User: The target is a putative conserved small protein from Congregibacter.
Target sequence: MADSPEREQRRADFLAQTARIPFAELQRYFAAGRLVLVSDDLDLIEVAVQLSEDNAPQFEAWLQDGLLGGVSDELATRWLVDEGMLWAVVADPWVLVQLRDAGAGAAAPDV
Starting binder: SGKFLYEYFIREGIKKLKKFFKKNPDKKEKVVKPYKKLKKEGNLEKLVEFLASIGTEALEEAIEEVLKNQ

Backbone model:
């Protein structure tokens, strides 16, 4: 089923803003409770689009299935020590973050 | 607006709070007071932020900030 032109534009906009950044630069968002950790099983950009459309039923299902959630204090501490890198996209006021899976490597996507 | 995310993080924060009270019953009164104040004010953003401080070194500062008419 094809997306509307408007949704495709929003998807493109989120993709363009997606950045690979160290967790240390996200720490203020973590402290404010604004970070949302997205499972590697989900498409980070699709999650951002659904959040921008305020799709509560979809998010409730993802949250209940454990595919989205907060960043635990233990995980945040580990990322600070390990200098962890995350993919991040802003869906104001939230910041969605995702680790890459083993197929994409732990450091950065290939250029 | 993502209001459902505030509600989710508040529910998870309450679970964290209950675990904290089991481990720290002597701290219950001083943590419940700012929690109830924020809940009554309806400021979901600040409530999520306060709950995130539970069990961290930031807790005492967060308590002080909420109760000082921030």
């Amino acid at each position: 089923m094809a997306d509307s032109p408007e949704r495709e534009q929003r998807r493109a906009d989120f993709l363009a803003q997606t950045a690979r950044i160290p967790f240390a630069e996200l720490q203020r968002y973590f402290a404010a409770g604004r970070l949302v950790l997205v499972s590697d099983d989900l498409d980070l950009i699709e999650v951002a689009v659904q959040l921008s459309e305020d799709n509560a039923p979809q998010f409730e299902a993802w949250l209940q299935d454990g595919l989205l959630g907060g960043v635990s204090d233990e995980l945040a501490t580990r990322w600070l020590v390990d200098e962890g890198m995350l993919w991040a996209v802003v869906a104001d006021p939230w910041v969605l973050v995702q680790l890459r899976d083993a197929g994409a490597g732990a450091a950065a996507p290939d250029v | 607006s993502g209001k459902f995310l505030y509600e989710y993080f508040i529910r998870e924060g309450i679970k964290k709070l209950k675990k904290f009270f089991k481990k720290n019953p002597d701290k219950k009164e001083k943590v419940v007071k700012p929690y109830k104040k924020l809940k009554k004010e309806g400021n979901l953003e600040k409530l999520v932020e306060f709950l995130a401080s539970i069990g961290t070194e930031a807790l005492e500062e967060a308590i002080e900030e909420v109760l000082k008419n921030q």
How does this minibinder sit?

Expert: On helix 1, its F4, L5, Y6, Y8 and F9 cover a largely hydrophobic target patch including V36, L51, F59, L63 and W94, while K16 pairs with target D73. Helix 3 meets target A32, G33 and R34. All structures and binding changes here are computed predictions, not measurements.

User: What does G2S+T56D do?

Expert: Predicted affinity is about unchanged, so the start remains the reference, the best design so far. S2 keeps the backbone hydrogen bond to target D54 and adds one to W94, but binder position 56 loses its faint contact with target D73. The effects may cancel.

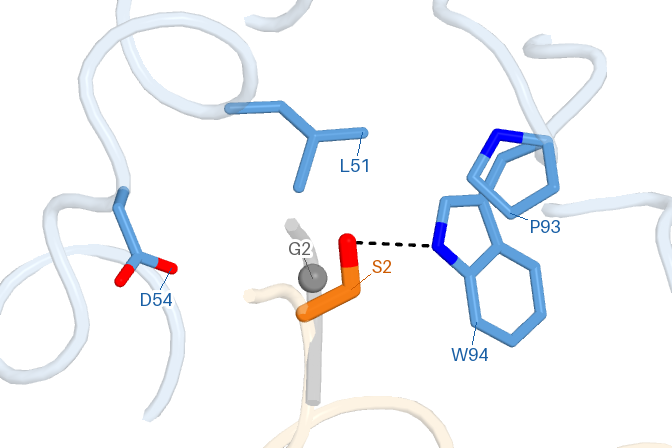
G2S near target D54 and W94, with the old side chain gray, the new orange and the target blue. Here and below, any dashes link polar atoms that lie close in one sampled model; only those that persist from model to model count as bonds in the text.

User: And F4Y+L5V?

Expert: This candidate is predicted to bind far worse. Both original residues lean against target L51 and F59. With no reliable pose, the contacts cannot say whether the added hydroxyl or the shorter valine is responsible.

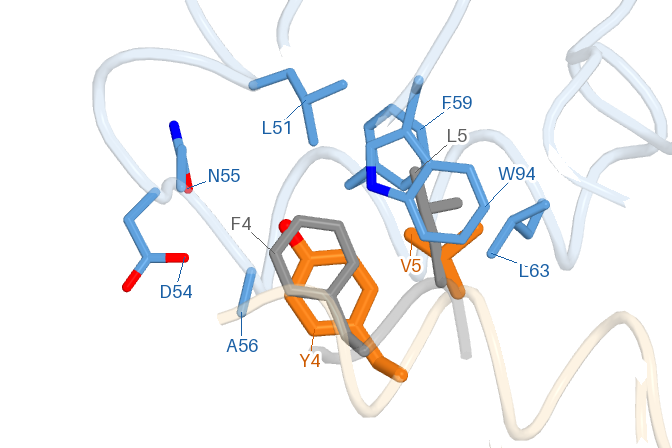
F4Y+L5V beside target L51, F59 and W94.

User: What about G2S+K18E?

Expert: Predicted affinity increases, and this becomes the reference. Serine again rests against target W94 and hydrogen-bonds to it, which glycine did not. Binder position 18 has no steady contact before or after, though its charge reversal could contribute.

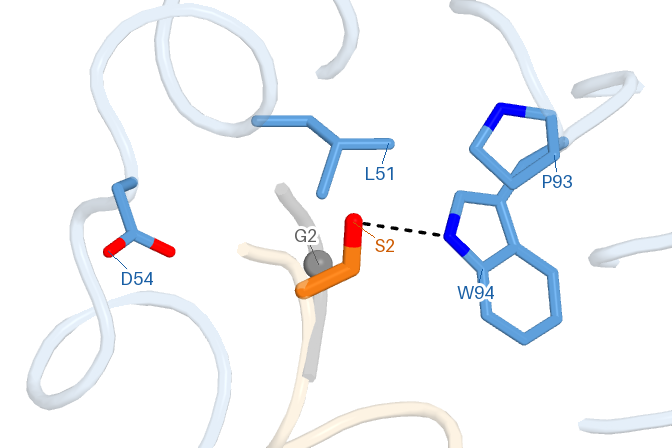
G2S with target D54 and W94.

User: How does L5I fare?

Expert: It is expected to be a much weaker binder. Isoleucine still touches target L51, F59 and W94 but misses L63, and binder S2 and F4 lose contacts with target D54. Branching nearer the backbone probably spoils a close fit.

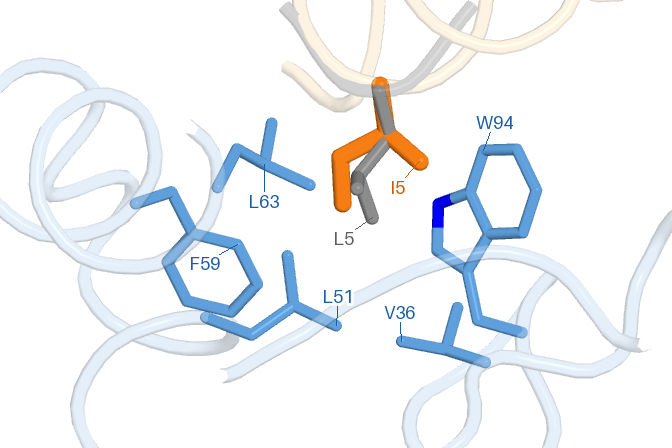
L5I among target L51, F59, L63 and W94.

User: And L5F+Y8H?

Expert: The pair is predicted to diminish binding sharply, and no dependable pose emerges. Phenylalanine may crowd leucine's pocket, or histidine may cover target L63 and G69 less well than tyrosine.

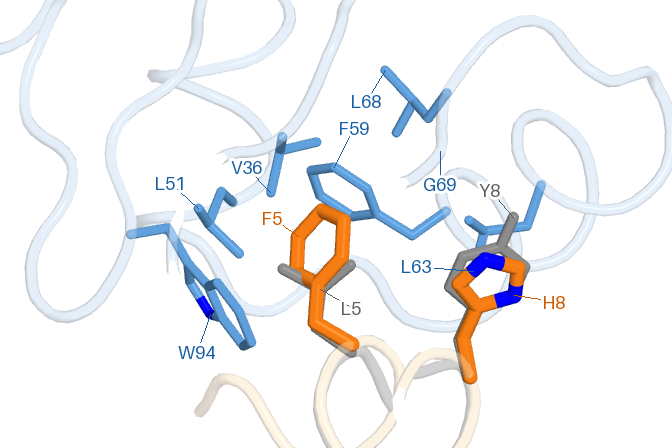
L5F+Y8H near target F59, L63 and G69.

User: What happens with S2Y+E49R?

Expert: Predicted affinity decreases greatly, with the pose uncertain. Tyrosine may be too large for serine's place between target D54 and W94, while arginine, replacing a glutamate beside target A32, could repel nearby R34.

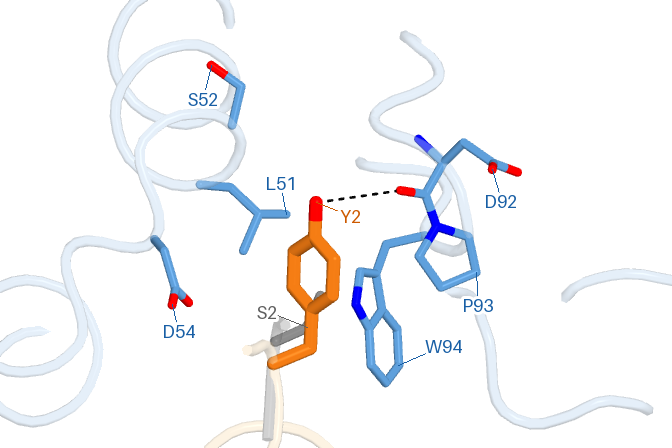
S2Y with target D54, P93 and W94.

User: And F4V+E49I?

Expert: It is predicted to bind worse. Valine keeps target A56 and F59 and picks up E60, but loses L51 and D54, suggesting that the ring's reach matters. I49 still touches target A32, although binder E45 lies less closely against R34.

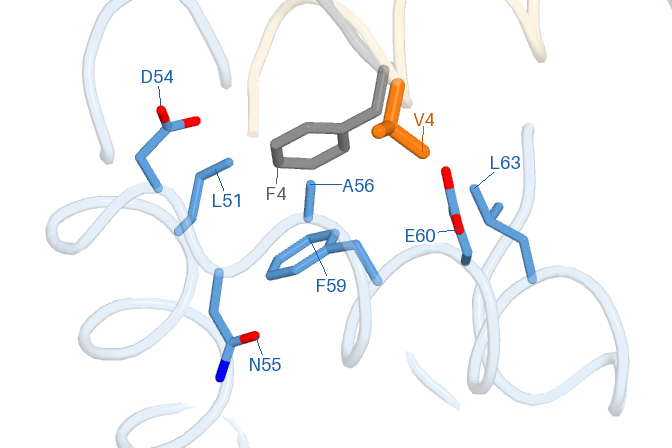
F4V near target L51, A56 and F59.

User: What about S2Q+F9I?

Expert: A far weaker binder is expected, without a trustworthy pose. Glutamine may overshoot serine's hydrogen bond to target W94, and isoleucine lacks the flat ring that lay against target V36, G70 and W94.

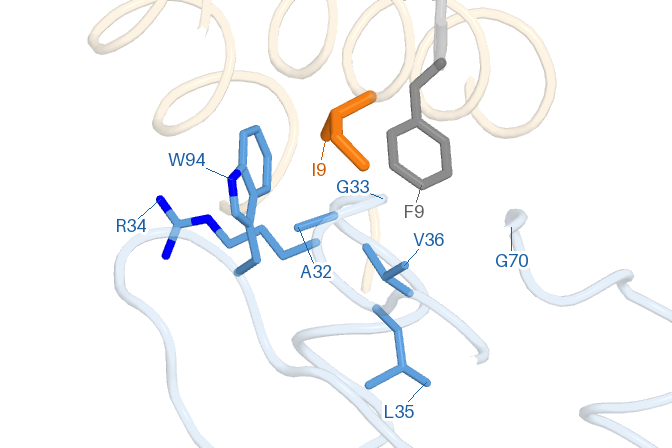
F9I beside target V36, G70 and W94.

User: How about N43D+T56W?

Expert: This is predicted to boost binding and becomes the reference. Where threonine only grazed target D73, tryptophan spreads across target Q27, F30, A31 and L80. Binder A52 and L59 also gain contacts. Loop position 43 has no steady contact either way, so the large ring is the likelier cause, though it is not tested alone.

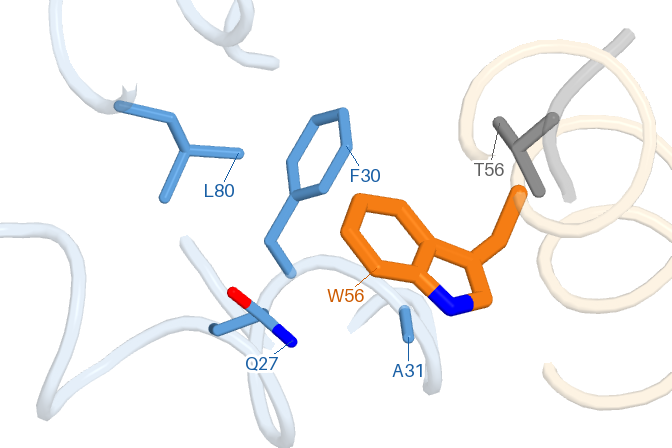
T56W with target Q27, F30, A31 and L80, the old binder laid onto the new pose.

User: And F9Q+K16Y?

Expert: Predicted affinity decreases steeply, and the pose is unreliable. Glutamine puts a polar group where the ring met target V36 and W94, and tyrosine cannot form lysine's salt bridge with target D73. Either could be costly.

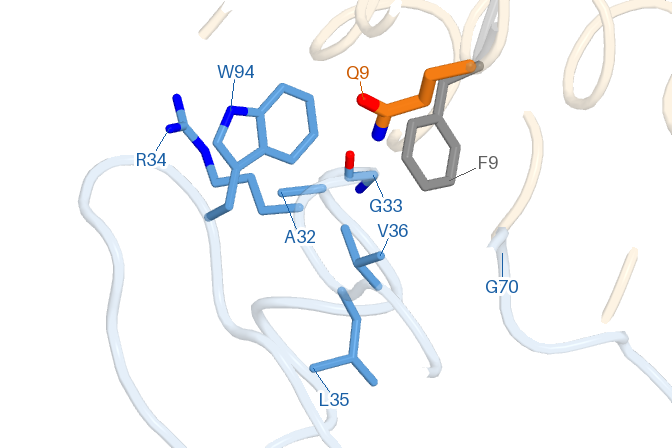
F9Q near target V36, G70 and W94, the variant laid onto the earlier pose.

User: What does F4Y do alone?

Expert: It is expected to be a stronger binder and is the new reference. The ring keeps its contacts with target L51, D54, A56 and F59, and tyrosine adds a hydrogen bond to D54. Binder L5 also reaches target V36. This points to L5V as the trouble in the earlier pair, although the background has since changed.

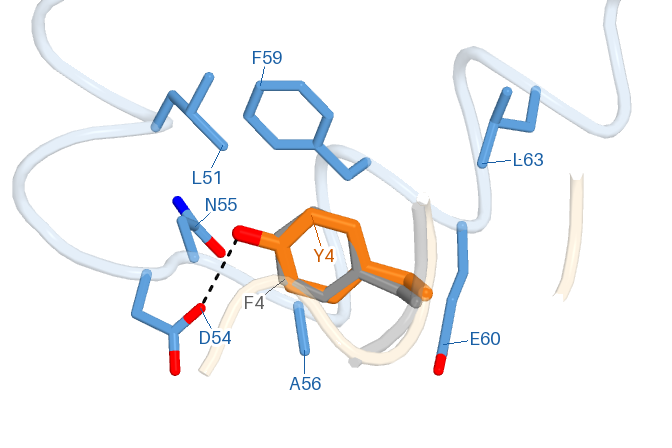
F4Y with target L51, D54, A56 and F59.

User: And E49P?

Expert: The mutation is predicted to diminish binding. In the current reference, E49 forms a salt bridge with target R34, whereas proline only rests against A32. Lacking a backbone NH, it may also disturb helix 3.

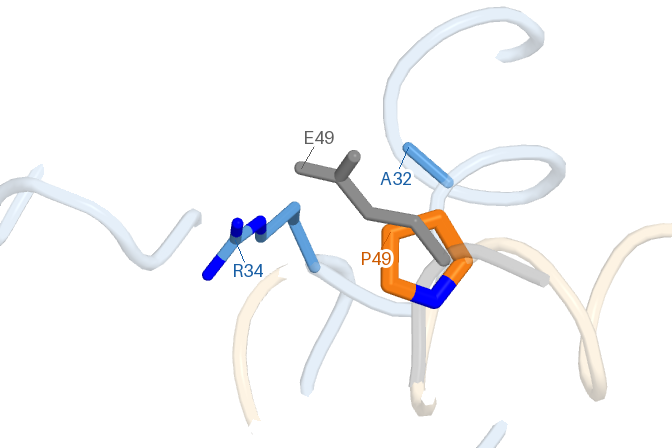
E49P beside target A32 and R34.

User: What about S1A+L59E?

Expert: This candidate is predicted to bind much worse. Binder position 59 trades contact with target F30 and D73 for a negative charge near D73, which probably repels it. A1 engages target D54 more closely than serine did, but binder S2 and Y4 lose their hydrogen bonds to that residue.

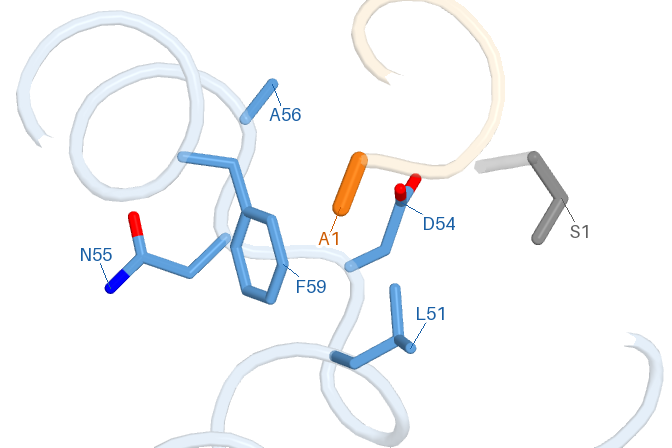
S1A near target D54 and F59, the old binder laid onto the new pose.

User: And Y6R+F9E?

Expert: A large decrease in affinity is predicted, with no credible pose. Both rings lay against target W94, and charged replacements probably suit that hydrophobic surface poorly.

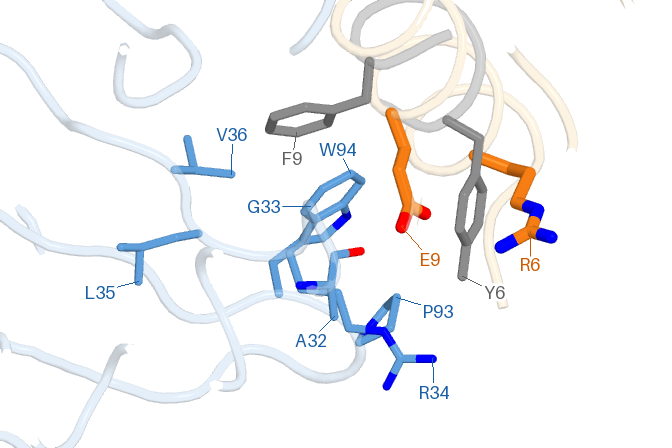
Y6R+F9E around target V36 and W94.

User: How does L59V compare?

Expert: Predicted binding is essentially the same, so the reference stays. Valine retains target F30 and D73 and adds A76, while binder A62 and V66 reach target T77 and V81. The contacts do not explain why these additions bring no gain.

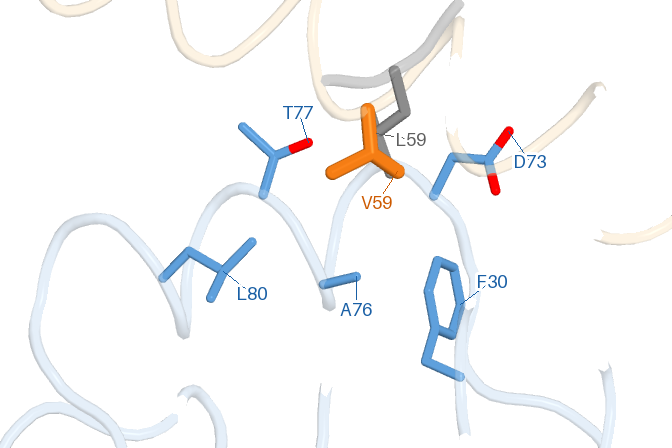
L59V with target F30, D73 and A76.

User: What about F9K+I63Q?

Expert: It is expected to be a weaker binder. Lysine still touches target W94 and hydrogen-bonds to the backbone of G33 and L35, but gives up V36 and G70. On helix 3, Q63 loses isoleucine's contact with target T77 and only brushes L80. The new bonds apparently cannot repay the lost packing.

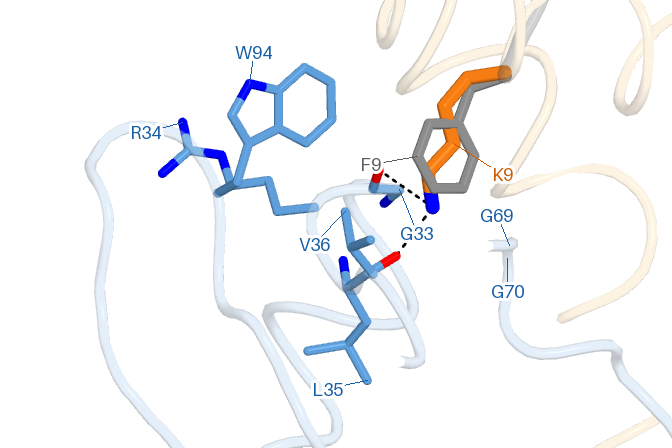
F9K near target G33, L35 and W94.

User: And S2D+F9S?

Expert: It is predicted to bind far worse, with no convincing pose. Aspartate may repel target D54, and serine is probably too small to fill the ring's place against target V36 and W94.

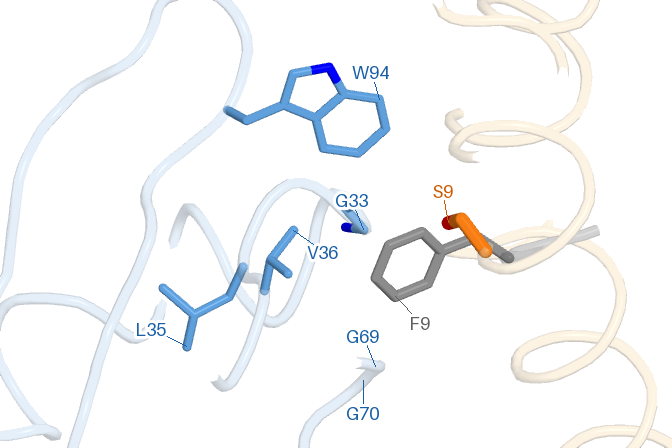
F9S beside target V36, G70 and W94, the variant laid onto the earlier pose.

User: Which design is best overall?

Expert: The one carrying G2S+F4Y+K18E+N43D+T56W. It is predicted to bind far better than the start, and its modelled interface is confident.
Final sequence: SSKYLYEYFIREGIKKLEKFFKKNPDKKEKVVKPYKKLKKEGDLEKLVEFLASIGWEALEEAIEEVLKNQ

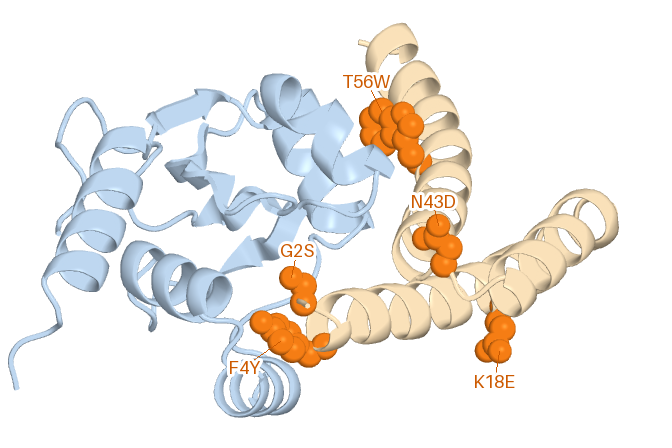
The final complex, target pale blue and binder pale orange, with side chains changed from the start as orange spheres.

User: What does this target want from a binder?

Expert: The predictions favor a closely fitted hydrophobic face on helix 1. Binder position 4 does best as tyrosine, covering target L51 and F59 while hydrogen-bonding to D54. Position 5 prefers leucine, with even isoleucine costly. Every candidate replacing F9 fares worse, though each carries another mutation. The best design also keeps Y6 and Y8, with a small serine at position 2 beside target D54 and W94.

On helix 3, they favor tryptophan at binder position 56, over target F30 and L80, and leucine or valine at 59. Complementary charges line the edges: binder K16 against target D73, and binder E45 and E49 against target R34. The predictions argue against shrinking the central hydrophobic side chains or making them polar, bulk at position 2, proline at 49, and acidic residues beside target D54 or D73.